Side-chain variants of a nanobody designed against a Myxococcus DUF1902 protein

The target was a DUF1902 domain-containing protein from Myxococcus. The modelled site comprised a largely acidic helical face, the loop following it and an adjacent strand.

Target sequence: MSTPNRSSLVHLSLQRALLGAIPSRLRAVTVRFDDTKVHFEAFFDGAIRDEDRETMSEVETELIADFPDDHEISHELIRLDPPALIPKDRAWVYYRQES

Starting nanobody sequence: EVQLLESGGGEVQPGGSLRLSCAASGFYGGDYAMSWYRQAPGKQREWVSYILKSGRIRYAESVKGRFTISRDNAKNTLYLQMSSLRAEDTAVYYCAKYSGEPGSPDLKYRKRVWGQGTLVTVKP

The two are predicted to dock like this:
């Protein structure tokens, strides 16, 4: 039996966790996962503020709640100013409209 | 030293109510996301509810509308008000602190700090 809902669970859980947590300076959120790990990257336009760190830590907490205790859930904050391009070799969960 | 101490568990009839408490010491609870988990015999520990530093709250689907999480920052205590209890709510209930020390800029792996648990038994 395939478990195609693993990818769907990860994407949906992270999308839900991001509701109300996206400031205008957040350019993108990408995700990588395996059977026991979920890691997301948040790409920011400009300097990363302490409030951004707190907000993304809360996004991570919301994500943790959706997975069993044996999962490692983590994230990384990355400053990547325009016109630099968001890496295309990632699964994108959120992407800001950019000019 | 960070410590979490649950209390308020006991035996109740189906449809009954209980209020669980989690006294926190060694840290200020208002600076952290905190949560309730439960573990029935022979089962994996499952998440029940959290309250974030911002005050944002979420419940597992199995307890929505029956359980209410809250905290009293003056008493450094997390609460779980349980009502309309069912046999499947029988479990040891654990309080948990999610994040590391305040002000940590990057966490590659998040650890939970657990209390000792308090037993809730809903009689058949």
């Amino acid at each position: 039996m395939s478990t195609p809902n693993r990818s769907s669970l990860v994407h949906l859980s992270l999308q839900r966790a991001l509701l109300g947590a996206i400031p205008s300076r957040l350019r993108a959120v990408t995700v990588r996962f395996d059977d026991t790990k979920v890691h997301f990257e948040a790409f920011f336009d400009g300097a990363i503020r302490d409030e951004d760190r707190e907000t993304m830590s809360e996004v991570e907490t919301e994500l943790i709640a959706d997975f069993p205790d044996d999962h490692e859930i983590s994230h990384e904050l990355i400053r990547l100013d325009p016109p630099a391009l968001i890496p295309k070799d990632r699964a994108w969960v959120y992407y800001r409209q950019e000019s | 030293e960070v410590q979490l101490l649950e209390s308020g568990g006991g035996e109740v009839q189906p449809g009954g109510s209980l209020r669980l408490s989690c006294a926190a010491s060694g840290f200020y609870g208002g600076d952290y996301a905190m949560s309730w988990y439960r573990q029935a015999p022979g089962k994996q520990r499952e998440w029940v509810s959290y309250i974030l530093k911002s005050g944002r709250i979420r419940y597992a689907e199995s307890v929505k509308g029956r359980f209410t999480i809250s905290r009293d920052n003056a008493k450094n205590t997390l609460y779980l008000q349980m009502s309309s209890l069912r046999a499947e709510d029988t479990a040891v209930y654990y309080c948990a602190k999610y994040s590391g020390e305040p002000g940590s800029p990057d966490l590659k792996y998040r650890k939970r700090v657990w209390g000792q648990g308090t037993l809730v038994t809903v009689k058949p």

All structures and effects on binding described here were computed, not measured. Residues are numbered sequentially along each chain, without an antibody numbering scheme. Each variant was made from the running best, initially the starting design.

In the starting model, the nanobody's CDR2 lay along the target helix from Glu54 to Asp66. CDR3 met the same helix around Thr61 and Ile64 and reached Asp69 and Glu72, while framework residues touched the target's Ala65 and Asp69.

Relative to the running best, mutating Ala33 to His and Asp106 to Trp greatly weakened the predicted association. Ala33 in CDR1 had rested against target Thr61, whereas Asp106 in CDR3 had no steady partner. The variant could not be placed reliably. Histidine may have crowded the helix, but the two effects were not separated.

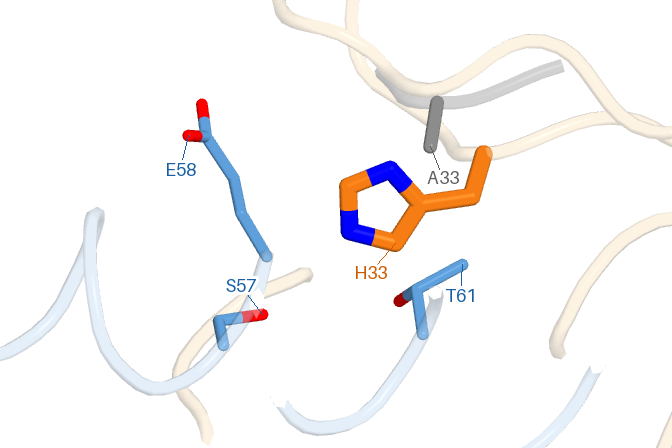
Ala33 to His near target Ser57, Glu58 and Thr61, with the old side chain gray, the new one orange and target residues blue. Each close-up shows one of several predicted models, with close polar atoms joined by dashes; the text follows the consensus of the predictions, so the two can differ.

Introducing Lys53 to Thr and Tyr98 to Phe made the nanobody a looser predicted partner. Lys53 in CDR2 had formed a salt bridge with target Glu54, and Tyr98 in CDR3 had covered target Thr61 and Ile64. A charge and a hydroxyl were removed together, and no dependable model showed which mattered.

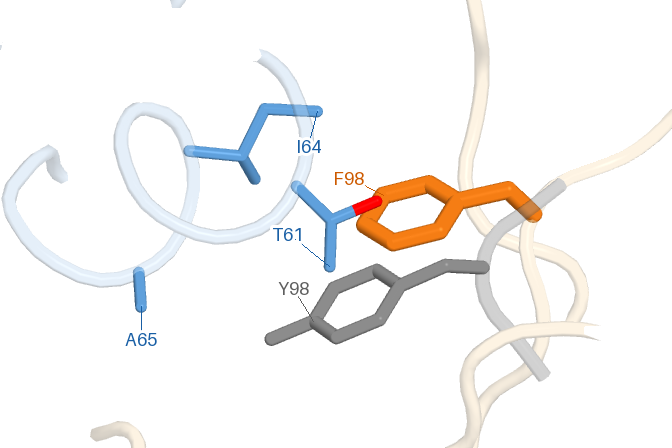
Tyr98 to Phe, with target Thr61, Ile64 and Ala65.

Predicted binding after Tyr98 to Asn alone was far worse than that of the running best. The binding geometry became uncertain, but a short, polar amide would probably cover the target's Thr61 methyl group and Ile64 poorly.

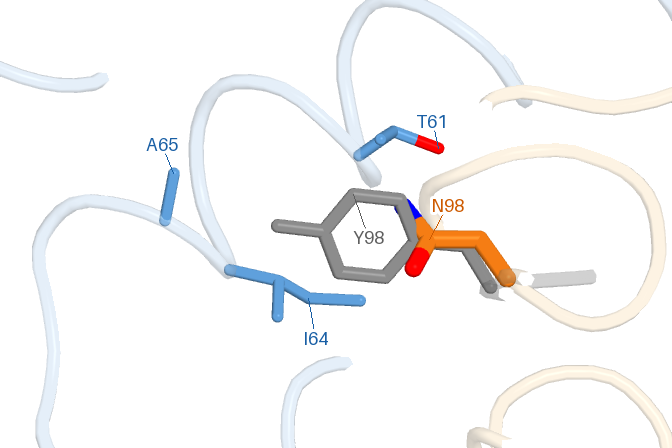
Tyr98 to Asn, overlaid on the earlier pose, with target Thr61, Ile64 and Ala65.

Mutating Leu52 to Arg in CDR2 sharply weakened the computed association. Leucine had nestled among target Glu58, Thr61 and Glu62, and its replacement gave no reliable complex. Despite the nearby acids, this spot seemed to need a compact nonpolar group more than a long cation.

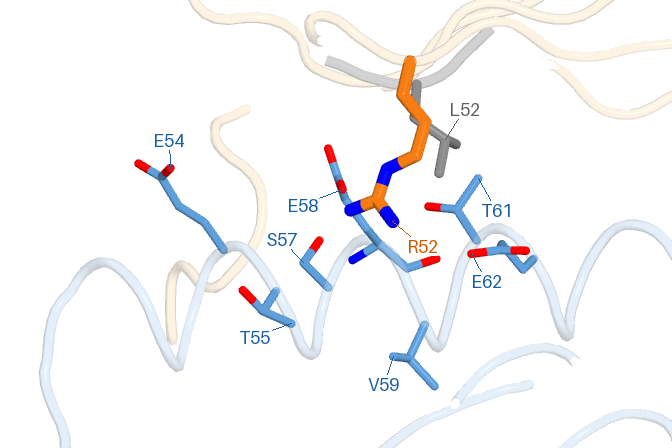
Leu52 to Arg, overlaid on the earlier pose, with target Glu58, Thr61 and Glu62.

With Arg58 to Lys and Tyr98 to Asn, the nanobody was predicted to be a much looser partner. Arg58 had paired with target Asp66, hydrogen-bonded to the Glu62 backbone and lain against the like-charged Arg16. The new contacts were unresolved, and because Asn98 was damaging by itself, the lysine could not be judged.

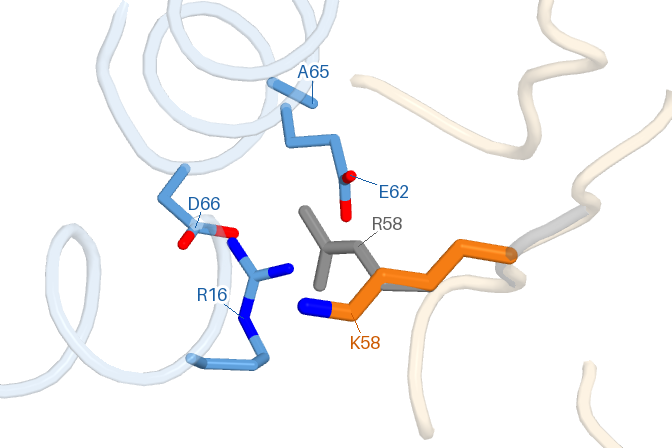
Arg58 to Lys, overlaid on the earlier pose, with target Arg16, Glu62 and Asp66.

Modelled binding after Tyr50 to Ser and Arg112 to Lys was far worse. Tyr50 had hydrogen-bonded to target Glu62 and leaned on Ala65, while Arg112 had held both the side chain and backbone of target Asp69. No clear arrangement emerged, and either serine's short reach or lysine's more limited hydrogen bonding could have contributed.

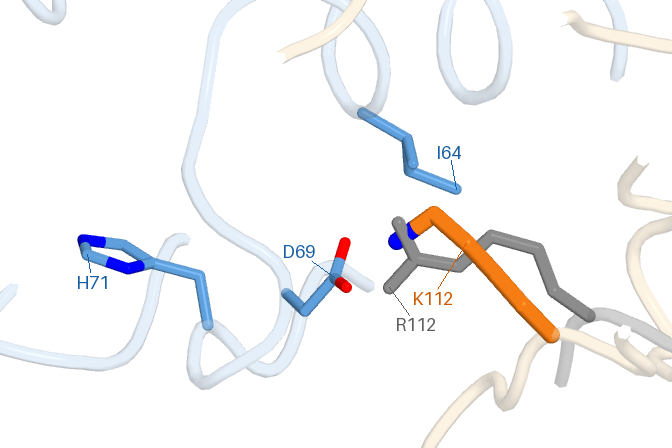
Arg112 to Lys, with target Ile64, Asp69 and His71.

Together, Ser54 to Tyr and Arg58 to Met greatly weakened the predicted association. Ser54 had hydrogen-bonded to target Glu58 through its backbone and hydroxyl, an arrangement a bulky ring might disrupt. Methionine could not replace the salt bridge to target Asp66. Without a trustworthy model, both explanations remained open.

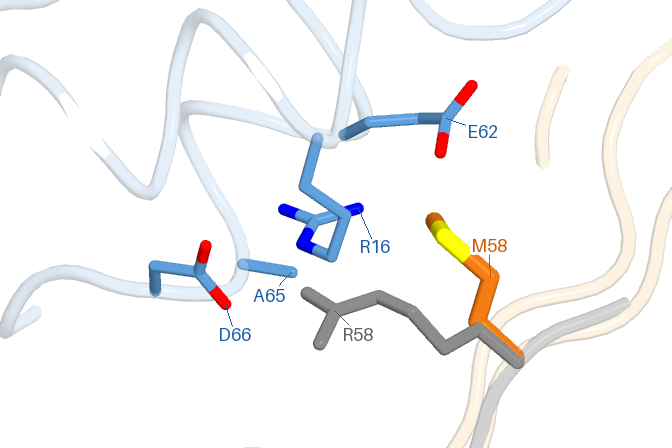
Arg58 to Met, overlaid on the earlier pose, with target Arg16, Glu62 and Asp66.

Introducing Tyr50 to Lys made the nanobody a much looser predicted partner, with no well-defined position on the target. Lysine could in principle pair with target Glu62, so the result suggested that charge was no substitute for the ring's fit against Glu62 and Ala65.

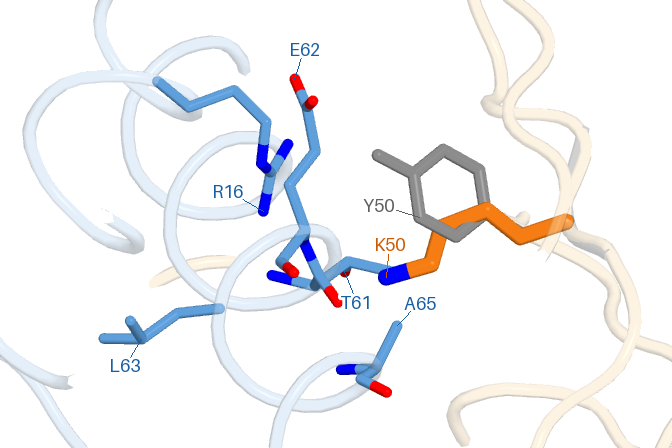
Tyr50 to Lys, overlaid on the earlier pose, with target Glu62 and Ala65.

Computed binding after Tyr50 to Lys and Arg56 to Asn was also far worse. Arg56 had formed a salt bridge with target Glu62 and a hydrogen bond to the Leu19 backbone. The complex was again uncertain, and Lys50 alone could account for the decline.

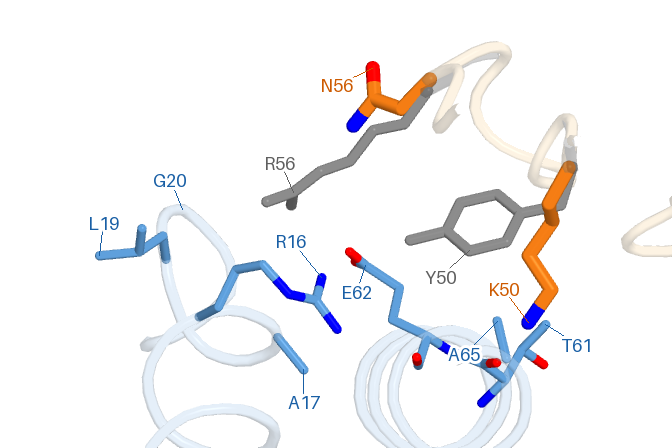
Tyr50 to Lys and Arg56 to Asn, overlaid on the earlier pose, with target Leu19, Glu62 and Ala65.

Relative to the running best, Tyr109 to Ile in CDR3 strengthened the predicted association and was carried forward. Both side chains lay against Glu72 on the target strand, and binder Arg58 lost its packing against target Arg16. These contacts did not explain the gain, although isoleucine's preference for an extended backbone may have helped.

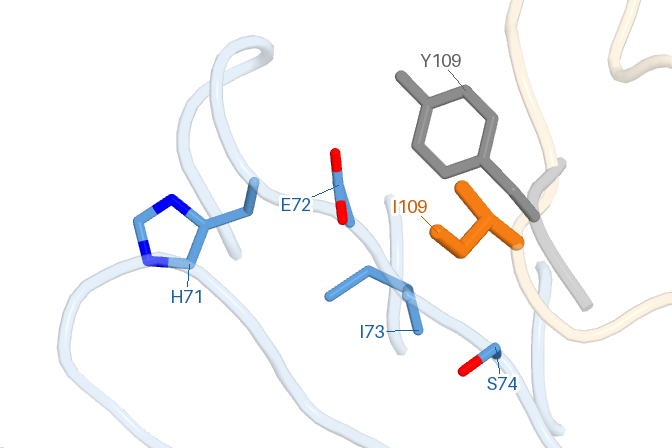
Tyr109 to Ile, with target His71, Glu72, Ile73 and Ser74.

With Gly100 to Ser and Leu107 to Arg, the nanobody became a tighter predicted partner, and both mutations were kept. Leu107 had only grazed target His75, whereas arginine formed a salt bridge with Glu76. Binder Asp106 gained a salt bridge to target Arg53 and a backbone hydrogen bond with Leu77, and binder Arg58 again lay against target Arg16. Position 100 had no steady contact before or after, but a contribution from serine could not be excluded.

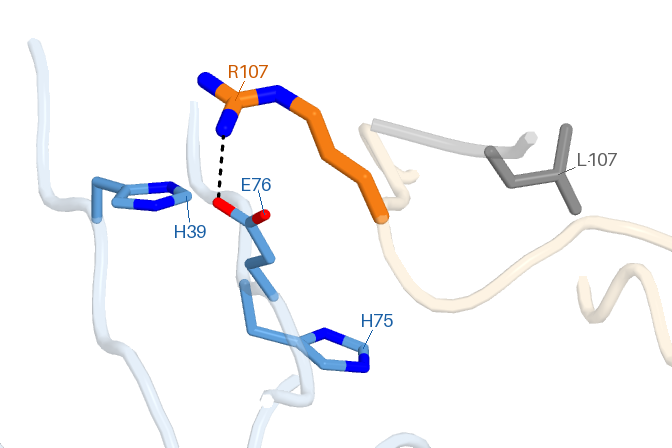
Leu107 to Arg, with the earlier binder overlaid on the new pose, near target His39, His75 and Glu76.

Predicted binding after Lys108 to Tyr was worse than that of the running best. Tyrosine kept the backbone pairing with target His75 and added packing against Arg53 and Leu77, but gave up lysine's hydrogen bond to Ser57. The neighbouring binder residue Ile109 also lost contact with target Glu72 and Ser74. These losses apparently outweighed the added packing.

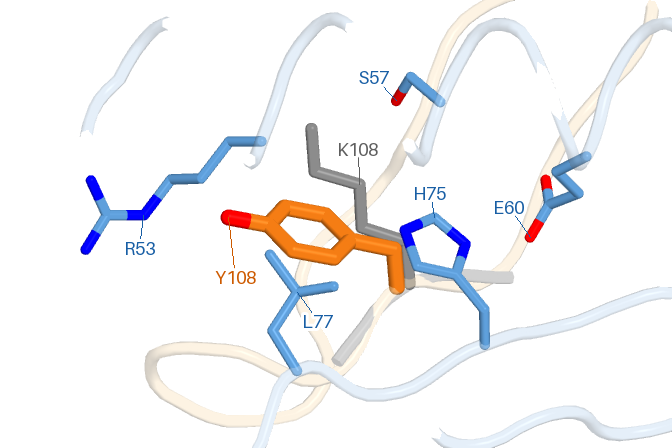
Lys108 to Tyr, with target Arg53, Ser57, His75 and Leu77.

Mutating Lys53 to Ala weakened the modelled association. The salt bridge to target Glu54 and the backbone hydrogen bond to Glu58 disappeared, leaving only a glancing contact, and binder Arg110 no longer rested on target Ser57. As threonine had also featured in a poorer variant, a positive charge seemed useful here.

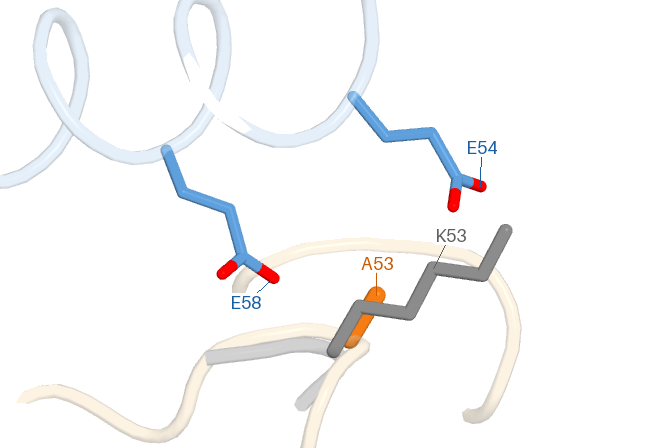
Lys53 to Ala, with target Glu54 and Glu58.

Introducing Arg110 to Leu made the nanobody a tighter predicted partner and gave a new running best. Arginine had formed a salt bridge with target Glu60 and hydrogen bonds to Thr61 and the Ser57 backbone. Leucine sat against target Glu60, Thr61 and Ile64, and its backbone paired with that of Ile73. The smaller nonpolar residue may have let CDR3 settle against the strand without the cost of burying a charge.

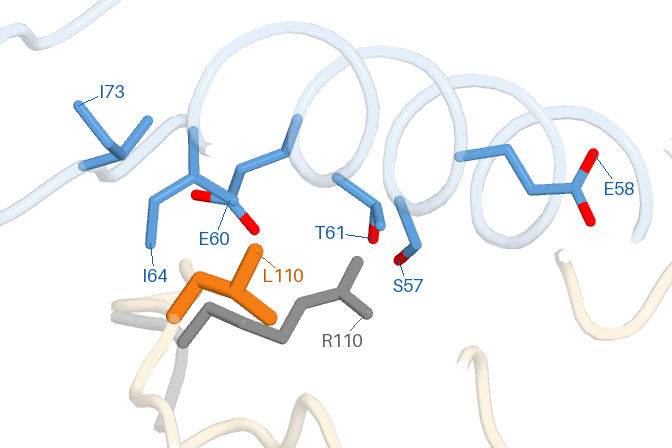
Arg110 to Leu, with target Glu60, Thr61, Ile64 and Ile73.

Computed binding after Leu52 to Arg and Leu110 to Asn was far worse, and no credible complex resulted. Both leucines had touched target Thr61, and both replacements were polar. Since Arg52 had been harmful alone, the cost of Asn110 remained unknown.

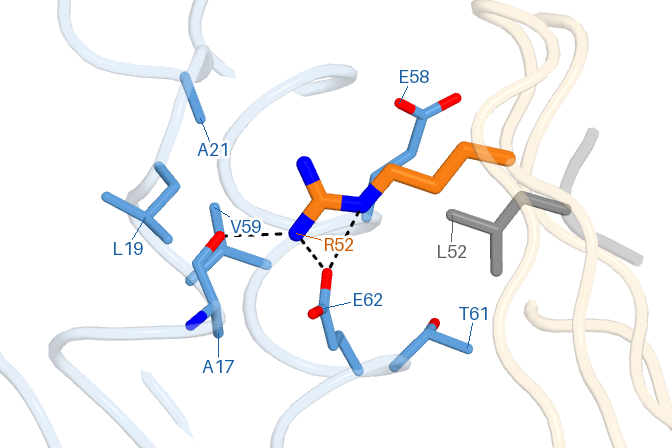
Leu52 to Arg, with target Glu58, Thr61 and Glu62.

Relative to the running best, Tyr98 to Leu with Lys108 to Tyr greatly strengthened the predicted association, and both were retained. Leu98 still covered target Thr61 and Ile64, while Tyr108 kept the contacts with target His75 and added Leu77. Packing against target Ile64 shifted from binder Leu110 and Arg112 to Trp47 and Tyr50, and binder Arg58 replaced Tyr50 against target Ala65. Tyr108 had been unfavourable earlier, but by this stage Lys108 had no hydrogen bond to target Ser57 to lose. The gain could therefore have reflected Leu98, the altered setting for Tyr108, or both.

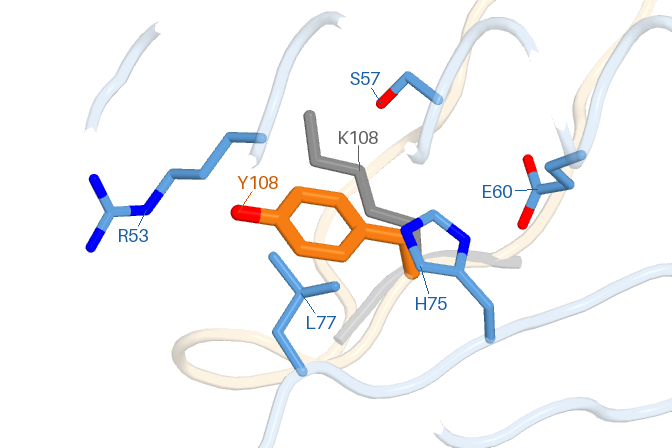
Lys108 to Tyr, with target Ser57, Glu60, His75 and Leu77.

With Leu52 to His and Arg112 to Pro, the nanobody was predicted to be a much looser partner. Histidine touched target Glu58 but no longer Thr61 or Glu62, and proline lost the contact with Asp69. Binder Lys53 and Ser54 lost their backbone hydrogen bonds to target Glu58, and binder Tyr50 left target Ile64. This suggested that CDR2 had been displaced, although neither mutation was tested alone.

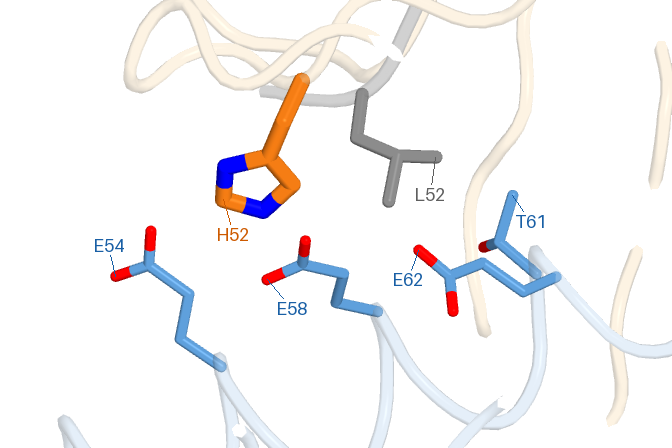
Leu52 to His, with target Glu54, Glu58, Thr61 and Glu62.

The best design overall carried Tyr98 to Leu, Gly100 to Ser, Leu107 to Arg, Lys108 to Tyr, Tyr109 to Ile and Arg110 to Leu, all in CDR3. Its interface was modelled with confidence, and its predicted binding was far better than that of the start.

Final nanobody sequence: EVQLLESGGGEVQPGGSLRLSCAASGFYGGDYAMSWYRQAPGKQREWVSYILKSGRIRYAESVKGRFTISRDNAKNTLYLQMSSLRAEDTAVYYCAKLSSEPGSPDRYILKRVWGQGTLVTVKP

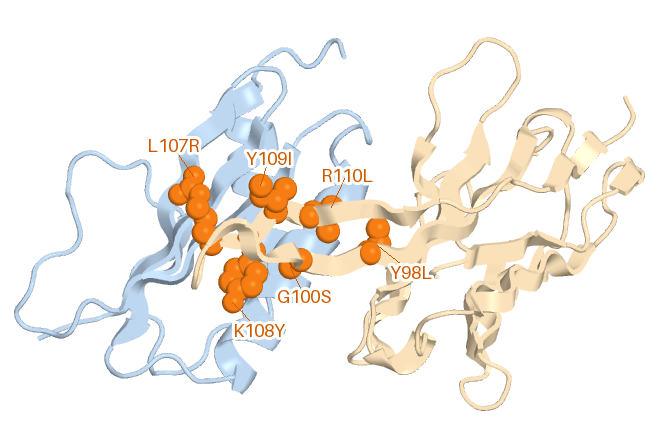
The final complex, with the target pale blue, the binder pale orange and side chains differing from the start as orange spheres.

Overall, the predictions favoured nonpolar cover of the target helix around Thr61 and Ile64, supplied by binder leucines 52, 98 and 110 with Trp47 and Tyr50. Polar pairs surrounded this patch: binder Lys53 with target Glu54, Ser54 with Glu58, Tyr50 and Arg56 with Glu62, Arg58 with Asp66, Arg45 with Asp69, and Ser100 with Ser57 and Glu60. Most of these were not tested individually. The favoured CDR3 ran along the target strand, with the backbones of Asp106, Tyr108 and Leu110 bonded to target Leu77, His75 and Ile73, and with a positive side chain at 107 facing target Glu76. The predictions argued against removing the binder's charge at 53, placing a small polar residue at 98, or putting long cations at 50 and 52 merely because the target surface was acidic.